Scientist: How does a nanobody grip a surface crowded with charged side chains, when water already suits them so well? The site lies on a putative DNA-binding protein from Streptomyces, where helices and a loop mix acids and arginines with some nonpolar residues.

The target sequence is: MTSSDWSPAFTARVAGQLRRARKAAGLTVAAASEACASASLPIPATTITNLETGRRTSVDLGEFLVLSQVYRVPPVTLLFPLDAEPTVEALPGQNIPAWDALAWFTGETRLDHPAPEGSPREVLDLFRAHSDAVTTALTSARMARERRRKATLATDAGRRAALLDTVAAHEELAGEDQRELHAFRDRMRERGLTPPPLPDELGGGGPSAEGQV

The starting nanobody is: QVQLQESGGGLVQPGGSLRLSCAASGFTVSLYLMGWFRQAPGKEREFVAASSQLEDATNYADSVKGRFTISTDNAKNTVYLQMNSLNSGDTAVYYCAASRGRIRYAEYGDIYAYWGQGTQVTVSS

Co-folded model of the target and the binder:
């Protein structure tokens, strides 16, 4: 397939997914047009019809985003649907598994080498690493609390003593995960990045700690 | 308190081999992502290799794949970097690093909380 054939075929595929999403949302074309107007980007019903029937050979990006919101689906699933054909022509001549195309699009494909310093890919990976660090800290904190609760509830003195011995190790790991998370956030700030807010559960959610008075 | 101490660096001829060691204290290496980085004079620090026992995975920079091997000895709480087929491009200070993070992002120095002081490796004829 040449590049001139790819673009209309891509548009038709995305239009088909938009129509499927509209129908799954229970919307007529007229209702979808009304919902777009309410979302501050009016799209005439005839525009939606022409897209869905293949009269348009391209999709406007703004219209695509608004329709994704109106139909309540993640936009990436309209480009690379995971519940349709197992492969997709992601770029001209590149037929790959749909998951690989989606991962490429979102920057989740593994790299053989680090992304260049300062690049958009590096920044994205750092924010995703931060999300992992939050999950790790939440997990270890919750485990430590549960272990202490079990030790407190044990009625046998020997069992209580054994459980208390393990609690210290869990609490130390939870503390370490929180210290490492905060240190990582400081390094992000040193690079001019703003880490996402922490959950209240991690103690770093206090307004003065995260709000940067 | 956490400490990482590298050793095993030195002068070696092209084509030679060295094994670097990183002795860790204050934490258990089997619970951490352990990484090796290197910095040549006038250059930025770059990723070499990493290992996560929790994820049962390793990661290598393209420039060292097939020549370098990362391994651990849990009884000694020590991480190793076996370096074979060395060339002049491998001349650098080598640093050991540790993180509770995921191996997927191991190539980014920013995720590592703990760093050793470094050991010099020089490859020259």

Colleague: Any water displaced from those charges has to be paid for with good packing or new polar partners. All the structures and binding changes here come from computation, not from measurement. Numbering runs sequentially along each chain, without an antibody scheme.

Scientist: Take G101W in the binder's CDR3. The glycine has no steady contact with the target. What does tryptophan do?

Colleague: Predicted affinity falls, so the starting design remains the running best. No reliable bound arrangement emerges, which leaves the cause open. The large ring may be hard to accommodate here.

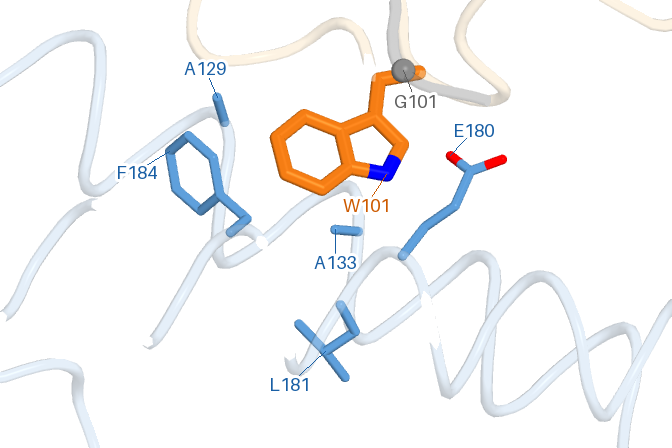
Binder substitution G101W, with the old residue in gray, the new in orange, and target residues A129, A133, E180, L181 and F184 in blue. In every panel, a dashed line is a polar contact in that particular model; some don't hold up in repeat predictions, and the text doesn't count them.

Scientist: In the same loop, R104 only grazes the target's E108 and R110. How does R104E fare?

Colleague: It scores below the running best and is dropped. The glutamate cannot be placed with confidence, so repulsion from the target's E108 is only a possible explanation.

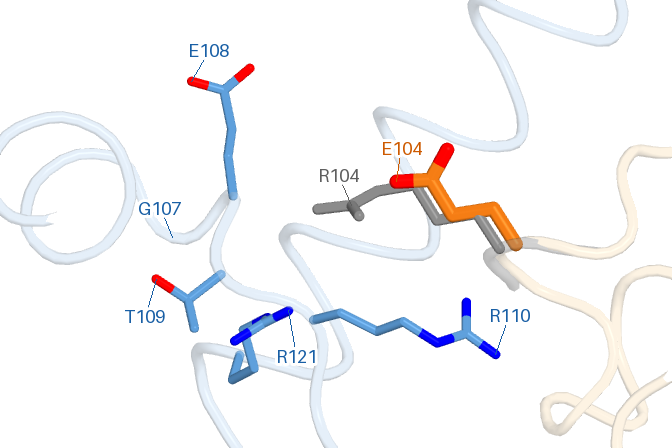
Binder substitution R104E, with target residues E108, T109, R110 and R121.

Scientist: Y114, at the end of CDR3, lies against the target's helical E176 and hydrogen bonds to it. What about Y114V?

Colleague: The calculation disfavors it, and tyrosine stays. The new geometry is uncertain, but valine has neither the hydroxyl nor the reach of tyrosine, so it probably gives up both the bond and the packing.

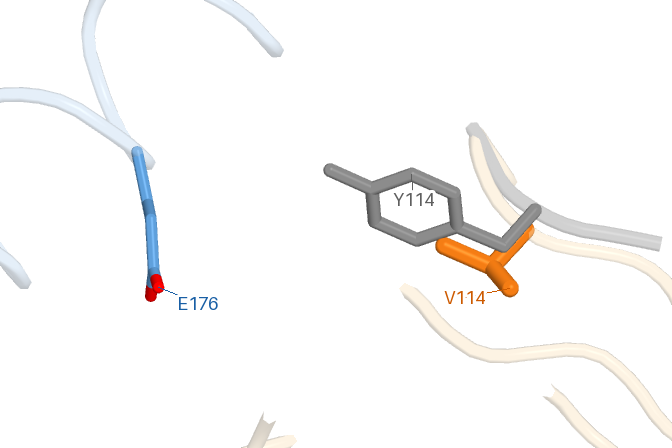
Binder substitution Y114V, with target residue E176.

Scientist: D110 in CDR3 forms a salt bridge with the target's R191, bonds through its backbone to R187, and sits near the acidic E122. What happens with D110E?

Colleague: Predicted affinity decreases, so aspartate is retained. There is no dependable structure to inspect. One possibility is that the extra methylene puts the negative charge in a less comfortable place relative to those target residues.

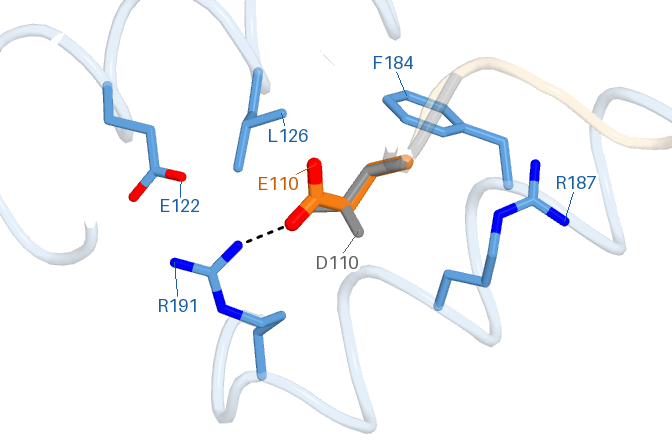
Binder substitution D110E, with target residues E122, L126, F184, R187 and R191.

Scientist: Y108 in CDR3 nestles against the target's P114, E122, D125 and L126, with a hydrogen bond to D125. And Y108R?

Colleague: That design scores far below the running best and is discarded. Its contacts cannot be assigned reliably. Although arginine complements the nearby acids in charge, I infer that this spot needs the shape and packing of the tyrosine ring.

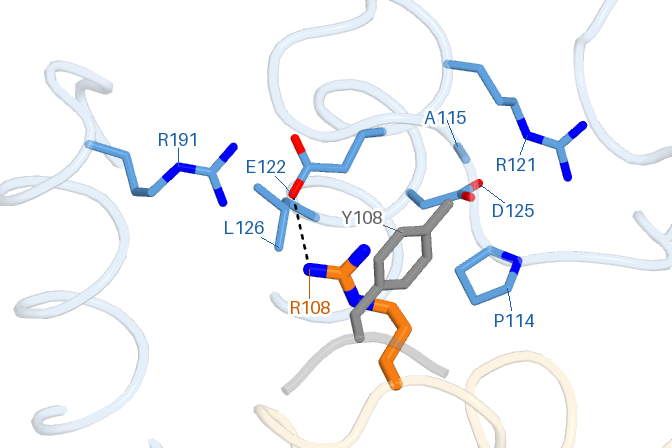
Binder substitution Y108R, with target residues including P114, E122, D125 and L126.

Scientist: Return to the binder's R104, with its light touch on the target's E108 and R110. What does R104Y give?

Colleague: Predicted affinity is about unchanged, and the running best stands. Tyrosine brushes the target's E108, T109, R110 and R121, while the binder's D62 is no longer close to the like-charged target D112. A positive charge at 104 seems dispensable.

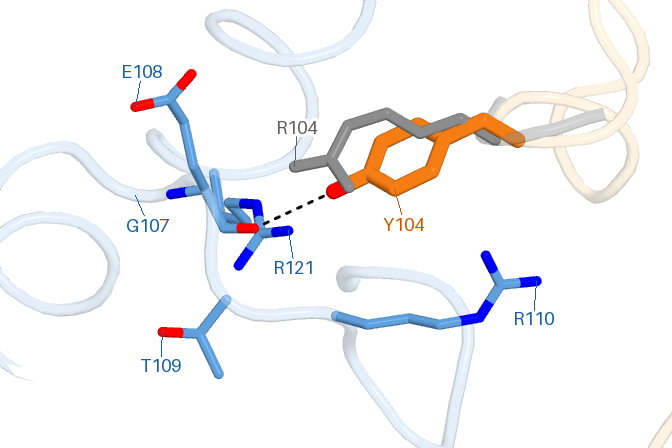
Binder substitution R104Y, with target residues E108, T109, R110 and R121.

Scientist: S99 in CDR3 just reaches the target's E180. How does S99H compare?

Colleague: It scores about level, so it is not carried forward. Histidine hydrogen bonds to E180, and the binder's framework K65 gains a salt bridge with the target's D112. Such polar contacts may only repay the cost of shedding water.

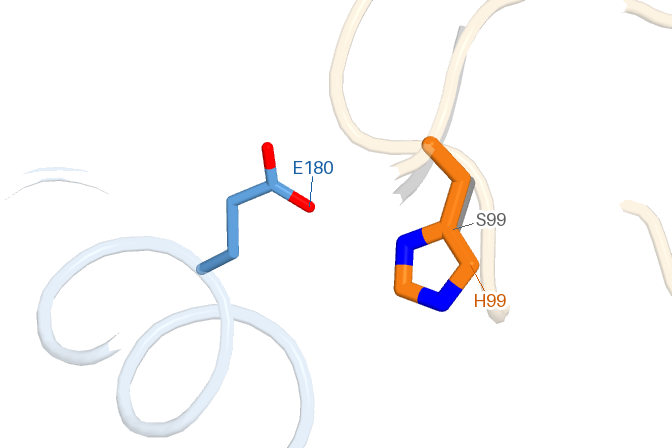
Binder substitution S99H, with target residue E180.

Scientist: E107 in CDR3 rests on P114 in the target's loop. What comes of E107Q?

Colleague: Predicted affinity rises, and this design becomes the running best. Glutamine packs against the target's H113 as well as P114, and the bridge from binder K65 to target D112 appears here too. That bridge accompanied no gain with S99H, so the likelier reason is that a neutral amide settles more easily than an acid against this acid-rich surface.

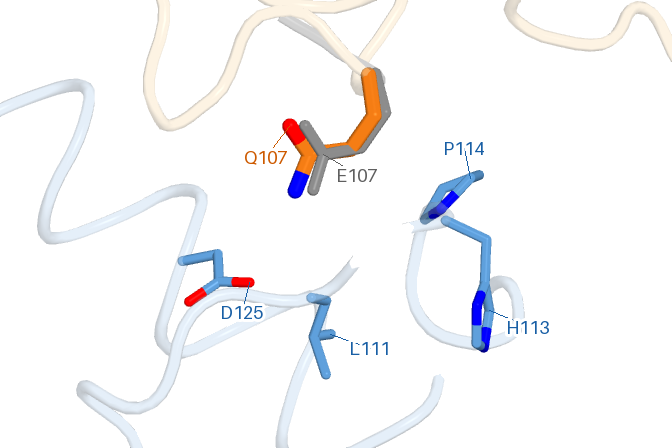
Binder substitution E107Q, with target residues L111, H113, P114 and D125.

Scientist: With Q107 in place, the binder's G101 still lacks a steady partner. What does G101F do?

Colleague: It is predicted to boost binding greatly, making E107Q+G101F the running best. The ring packs against the target's A129, A133, E180 and F184, while the binder's I111 loses its packing against F184. Small alanines probably leave a hollow between the helices, where phenylalanine buries nonpolar surface. Tryptophan may be too large for it, although that design also lacks E107Q.

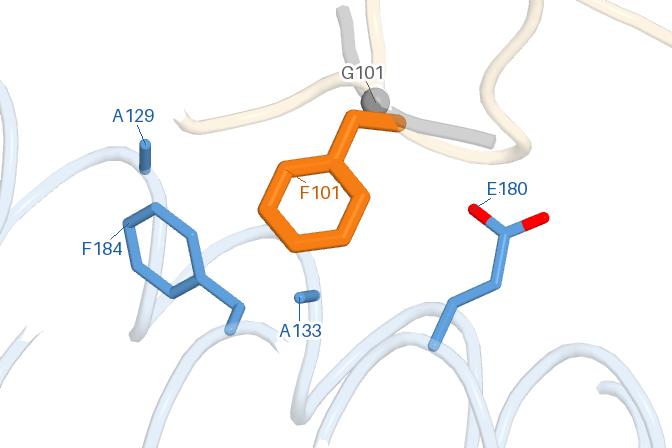
Binder substitution G101F, with target residues A129, A133, E180 and F184.

Scientist: In CDR1, Y32 skims the target's E176 and E180. How does Y32K turn out?

Colleague: Predicted affinity falls, so Y32 stays. Lysine makes only glancing contact with the target's T136 and pairs with neither acid, though the binder's R100 gains packing against E176. The contacts explain little; perhaps the tyrosine helps support the binder's loops.

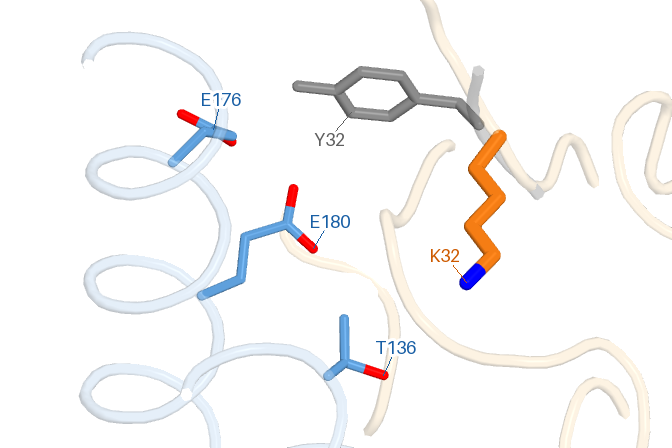
Binder substitution Y32K, with target residues T136, E176 and E180.

Scientist: I111 in CDR3 now only brushes the target's A129, F184 and R187. What about I111W?

Colleague: It is disfavored by the calculation and set aside. Tryptophan packs against the target's D125, L126, A129 and F184, but contacts shift elsewhere. Binder R102 gains a salt bridge to target D132, while binder K65 loses its bridge to D112 and binder R100 loses its backbone bond to E180. Binder R104 also comes near the target's positive R128. The added bulk may disturb the overall fit more than its packing is worth.

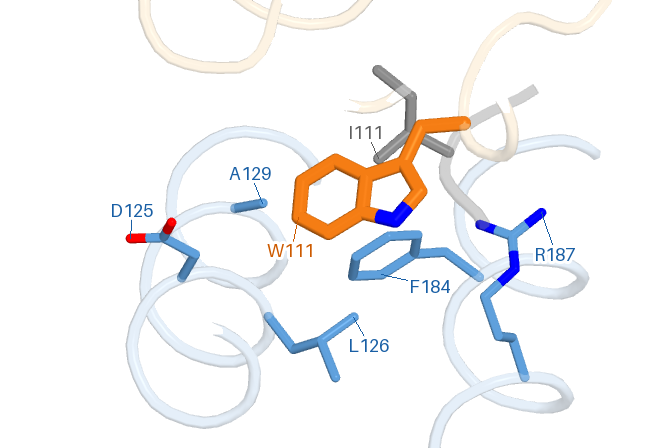
Binder substitution I111W, with target residues D125, L126, A129, F184 and R187.

Scientist: The binder's F101 lies against the target's A129, A133, E180 and F184. What follows from F101N?

Colleague: The substitution is predicted to diminish binding, and phenylalanine is kept. Asparagine holds on to A129 alone, packing against it and bonding to its backbone. The binder's Y105 gains hydrogen bonds to the target's D132 and R128 backbone, but these apparently cannot replace the ring's nonpolar burial.

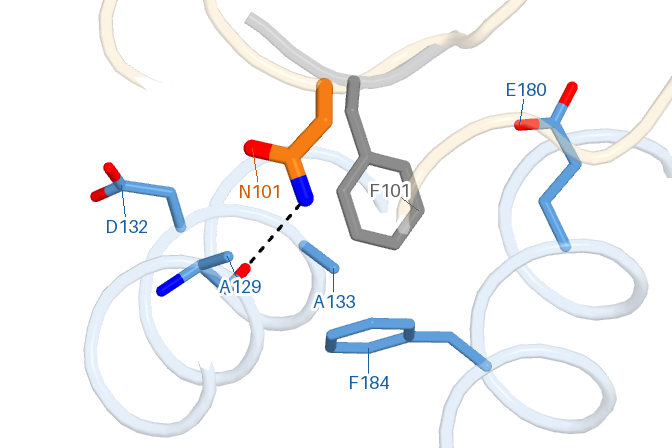
Binder substitution F101N, with target residues A129, D132, A133, E180 and F184.

Scientist: D56 in CDR2 makes no lasting contact with the target. How does D56G score?

Colleague: About the same as the running best, which stays. Glycine finds no partner either, so this charge is probably too remote for its removal to matter.

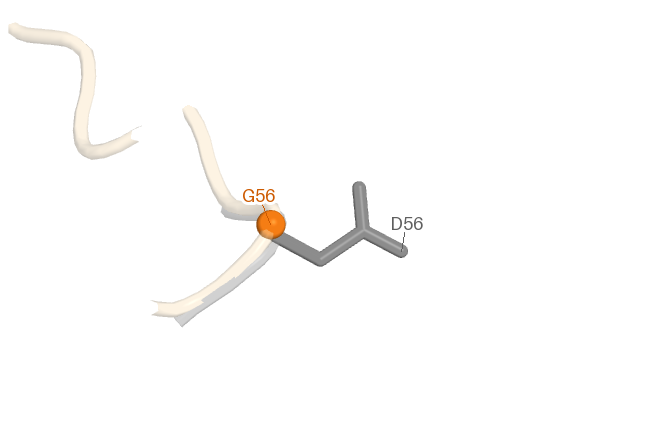
Binder substitution D56G, with no target residue close enough to draw.

Scientist: L54, also in CDR2, likewise has no regular partner on the target. And L54I?

Colleague: Predicted affinity holds steady, and leucine remains. Isoleucine does not engage the target either, so moving the side chain's branch point presumably leaves the interface alone.

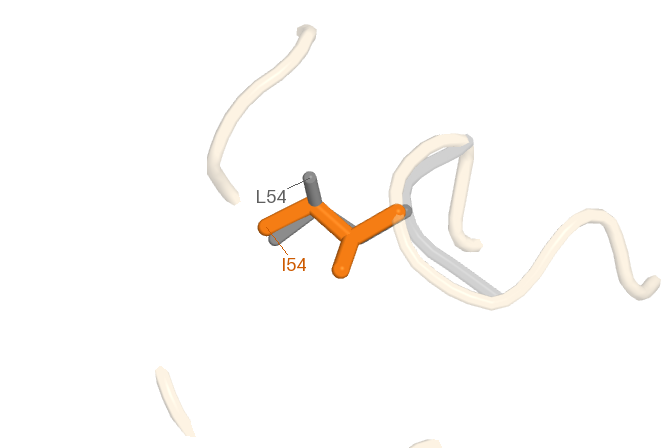
Binder substitution L54I, with no target residue near enough to show.

Scientist: In the running best, the binder's R104 bonds to the backbone of the target's E108 and lies against R110, despite their like charges. What does R104W do?

Colleague: The calculation has no clear preference, so arginine stays. Tryptophan packs along the target's E108, T109 and R110. Among other shifts, binder R102 gains a salt bridge to target D132, and binder Q107 loses a bond to the target's L111 backbone. Gains and losses seem to cancel. As with tyrosine, an aromatic ring is tolerated here.

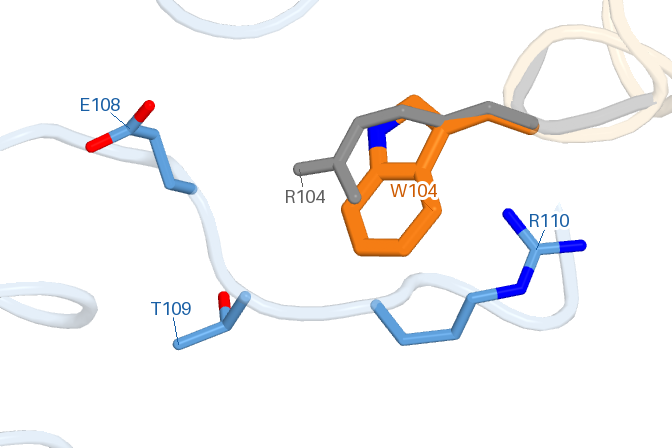
Binder substitution R104W, with target residues E108, T109 and R110.

Scientist: N59 in CDR2 makes faint contact with the target's D112. What is the result of N59R?

Colleague: Predicted affinity is essentially unchanged, and the substitution is not kept. Arginine bonds to the target's L111 backbone and packs against R110, while the binder's R104 loses its own packing there. That looks like one contact traded for another, with repulsion from R110 perhaps offsetting the new bond.

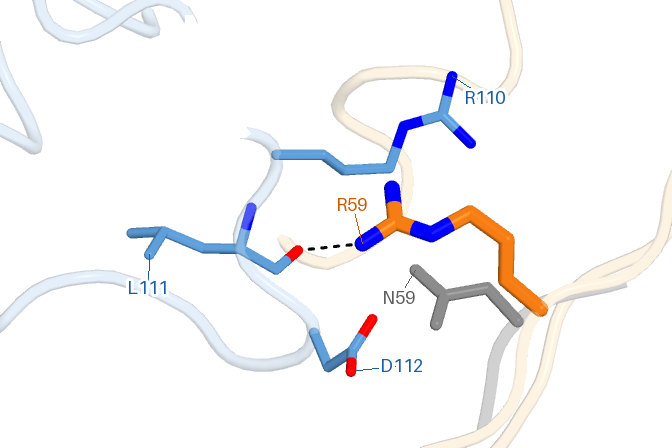
Binder substitution N59R, with target residues R110, L111 and D112.

Scientist: The binder's D110 still bridges to the target's R191, bonds through its backbone to R187, and lies near E122. What about D110Q?

Colleague: It scores on a par with the running best, so aspartate remains. Glutamine keeps the backbone bond, hydrogen bonds to R191, and packs against the target's L126 and R191. Those contacts and relief from E122 may balance the lost salt bridge. Since glutamine is about as long as glutamate, length alone is unlikely to explain D110E; where the charge sits may matter more.

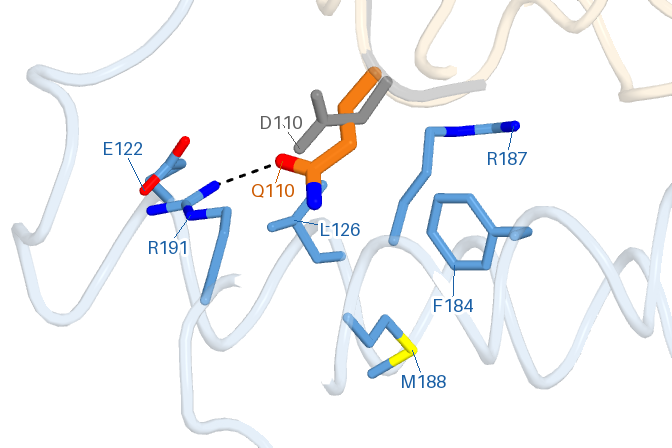
Binder substitution D110Q, with target residues including E122, L126, R187 and R191.

Scientist: A113 in CDR3 sits against the target's E180. How does A113V fare?

Colleague: Predicted affinity decreases, and alanine is retained. Valine still touches E180 and finds no new partner. Elsewhere, binder R104 loses its packing against target R110, and binder D110 is no longer near target E122. The contacts give no clear cause, though a branched side chain might nudge the loop out of position.

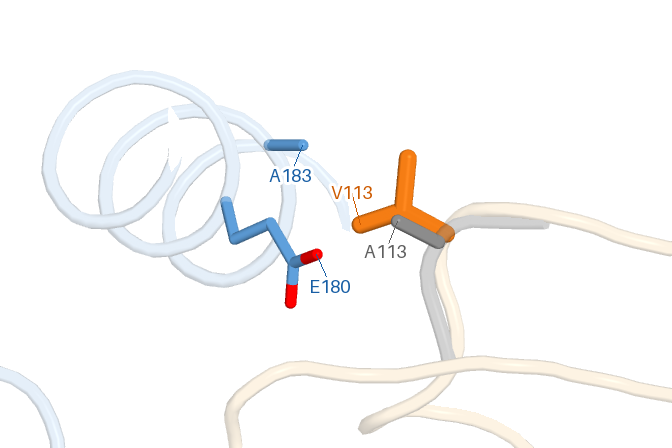
Binder substitution A113V, with target residues E180 and A183.

Scientist: Which design is best overall?

Colleague: E107Q+G101F, which scores far above the starting design and has a confidently predicted interface.

Its sequence is: QVQLQESGGGLVQPGGSLRLSCAASGFTVSLYLMGWFRQAPGKEREFVAASSQLEDATNYADSVKGRFTISTDNAKNTVYLQMNSLNSGDTAVYYCAASRFRIRYAQYGDIYAYWGQGTQVTVSS

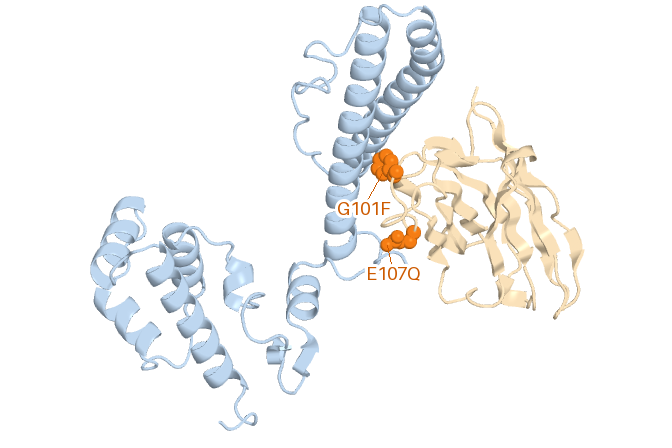
The whole final complex, with the target in pale blue, the binder in pale orange, and the side chains changed by E107Q+G101F as orange spheres.

Scientist: So what does this target want from a binder?

Colleague: The predictions favor an interface carried by CDR3, with rings of suitable size. They favor phenylalanine at binder position 101, against the target's A129, A133, E180 and F184, over glycine or asparagine. They favor tyrosine at 108, against the target's P114 and D125, tyrosine at 114, bonded to the target's E176, and neutral glutamine at 107, beside the target's H113 and P114.

Around these, binder R100 pairs with target D177 and binder Y105 lies along target D125, R128 and A129, though no substitution tests either. Binder position 110 accepts aspartate or glutamine opposite the target's R191, and 104 accepts arginine, tyrosine or tryptophan. The CDR2 substitutions make little difference.

In the binder, the predictions disfavor glutamate at 104, 107 or 110, tryptophan at 101 or 111, valine at 113 or 114, and trading Y32 for lysine or Y108 for arginine. Acidic as the site is, they reward a well-fitted ring and the removal of a poorly placed acid more than added positive charge.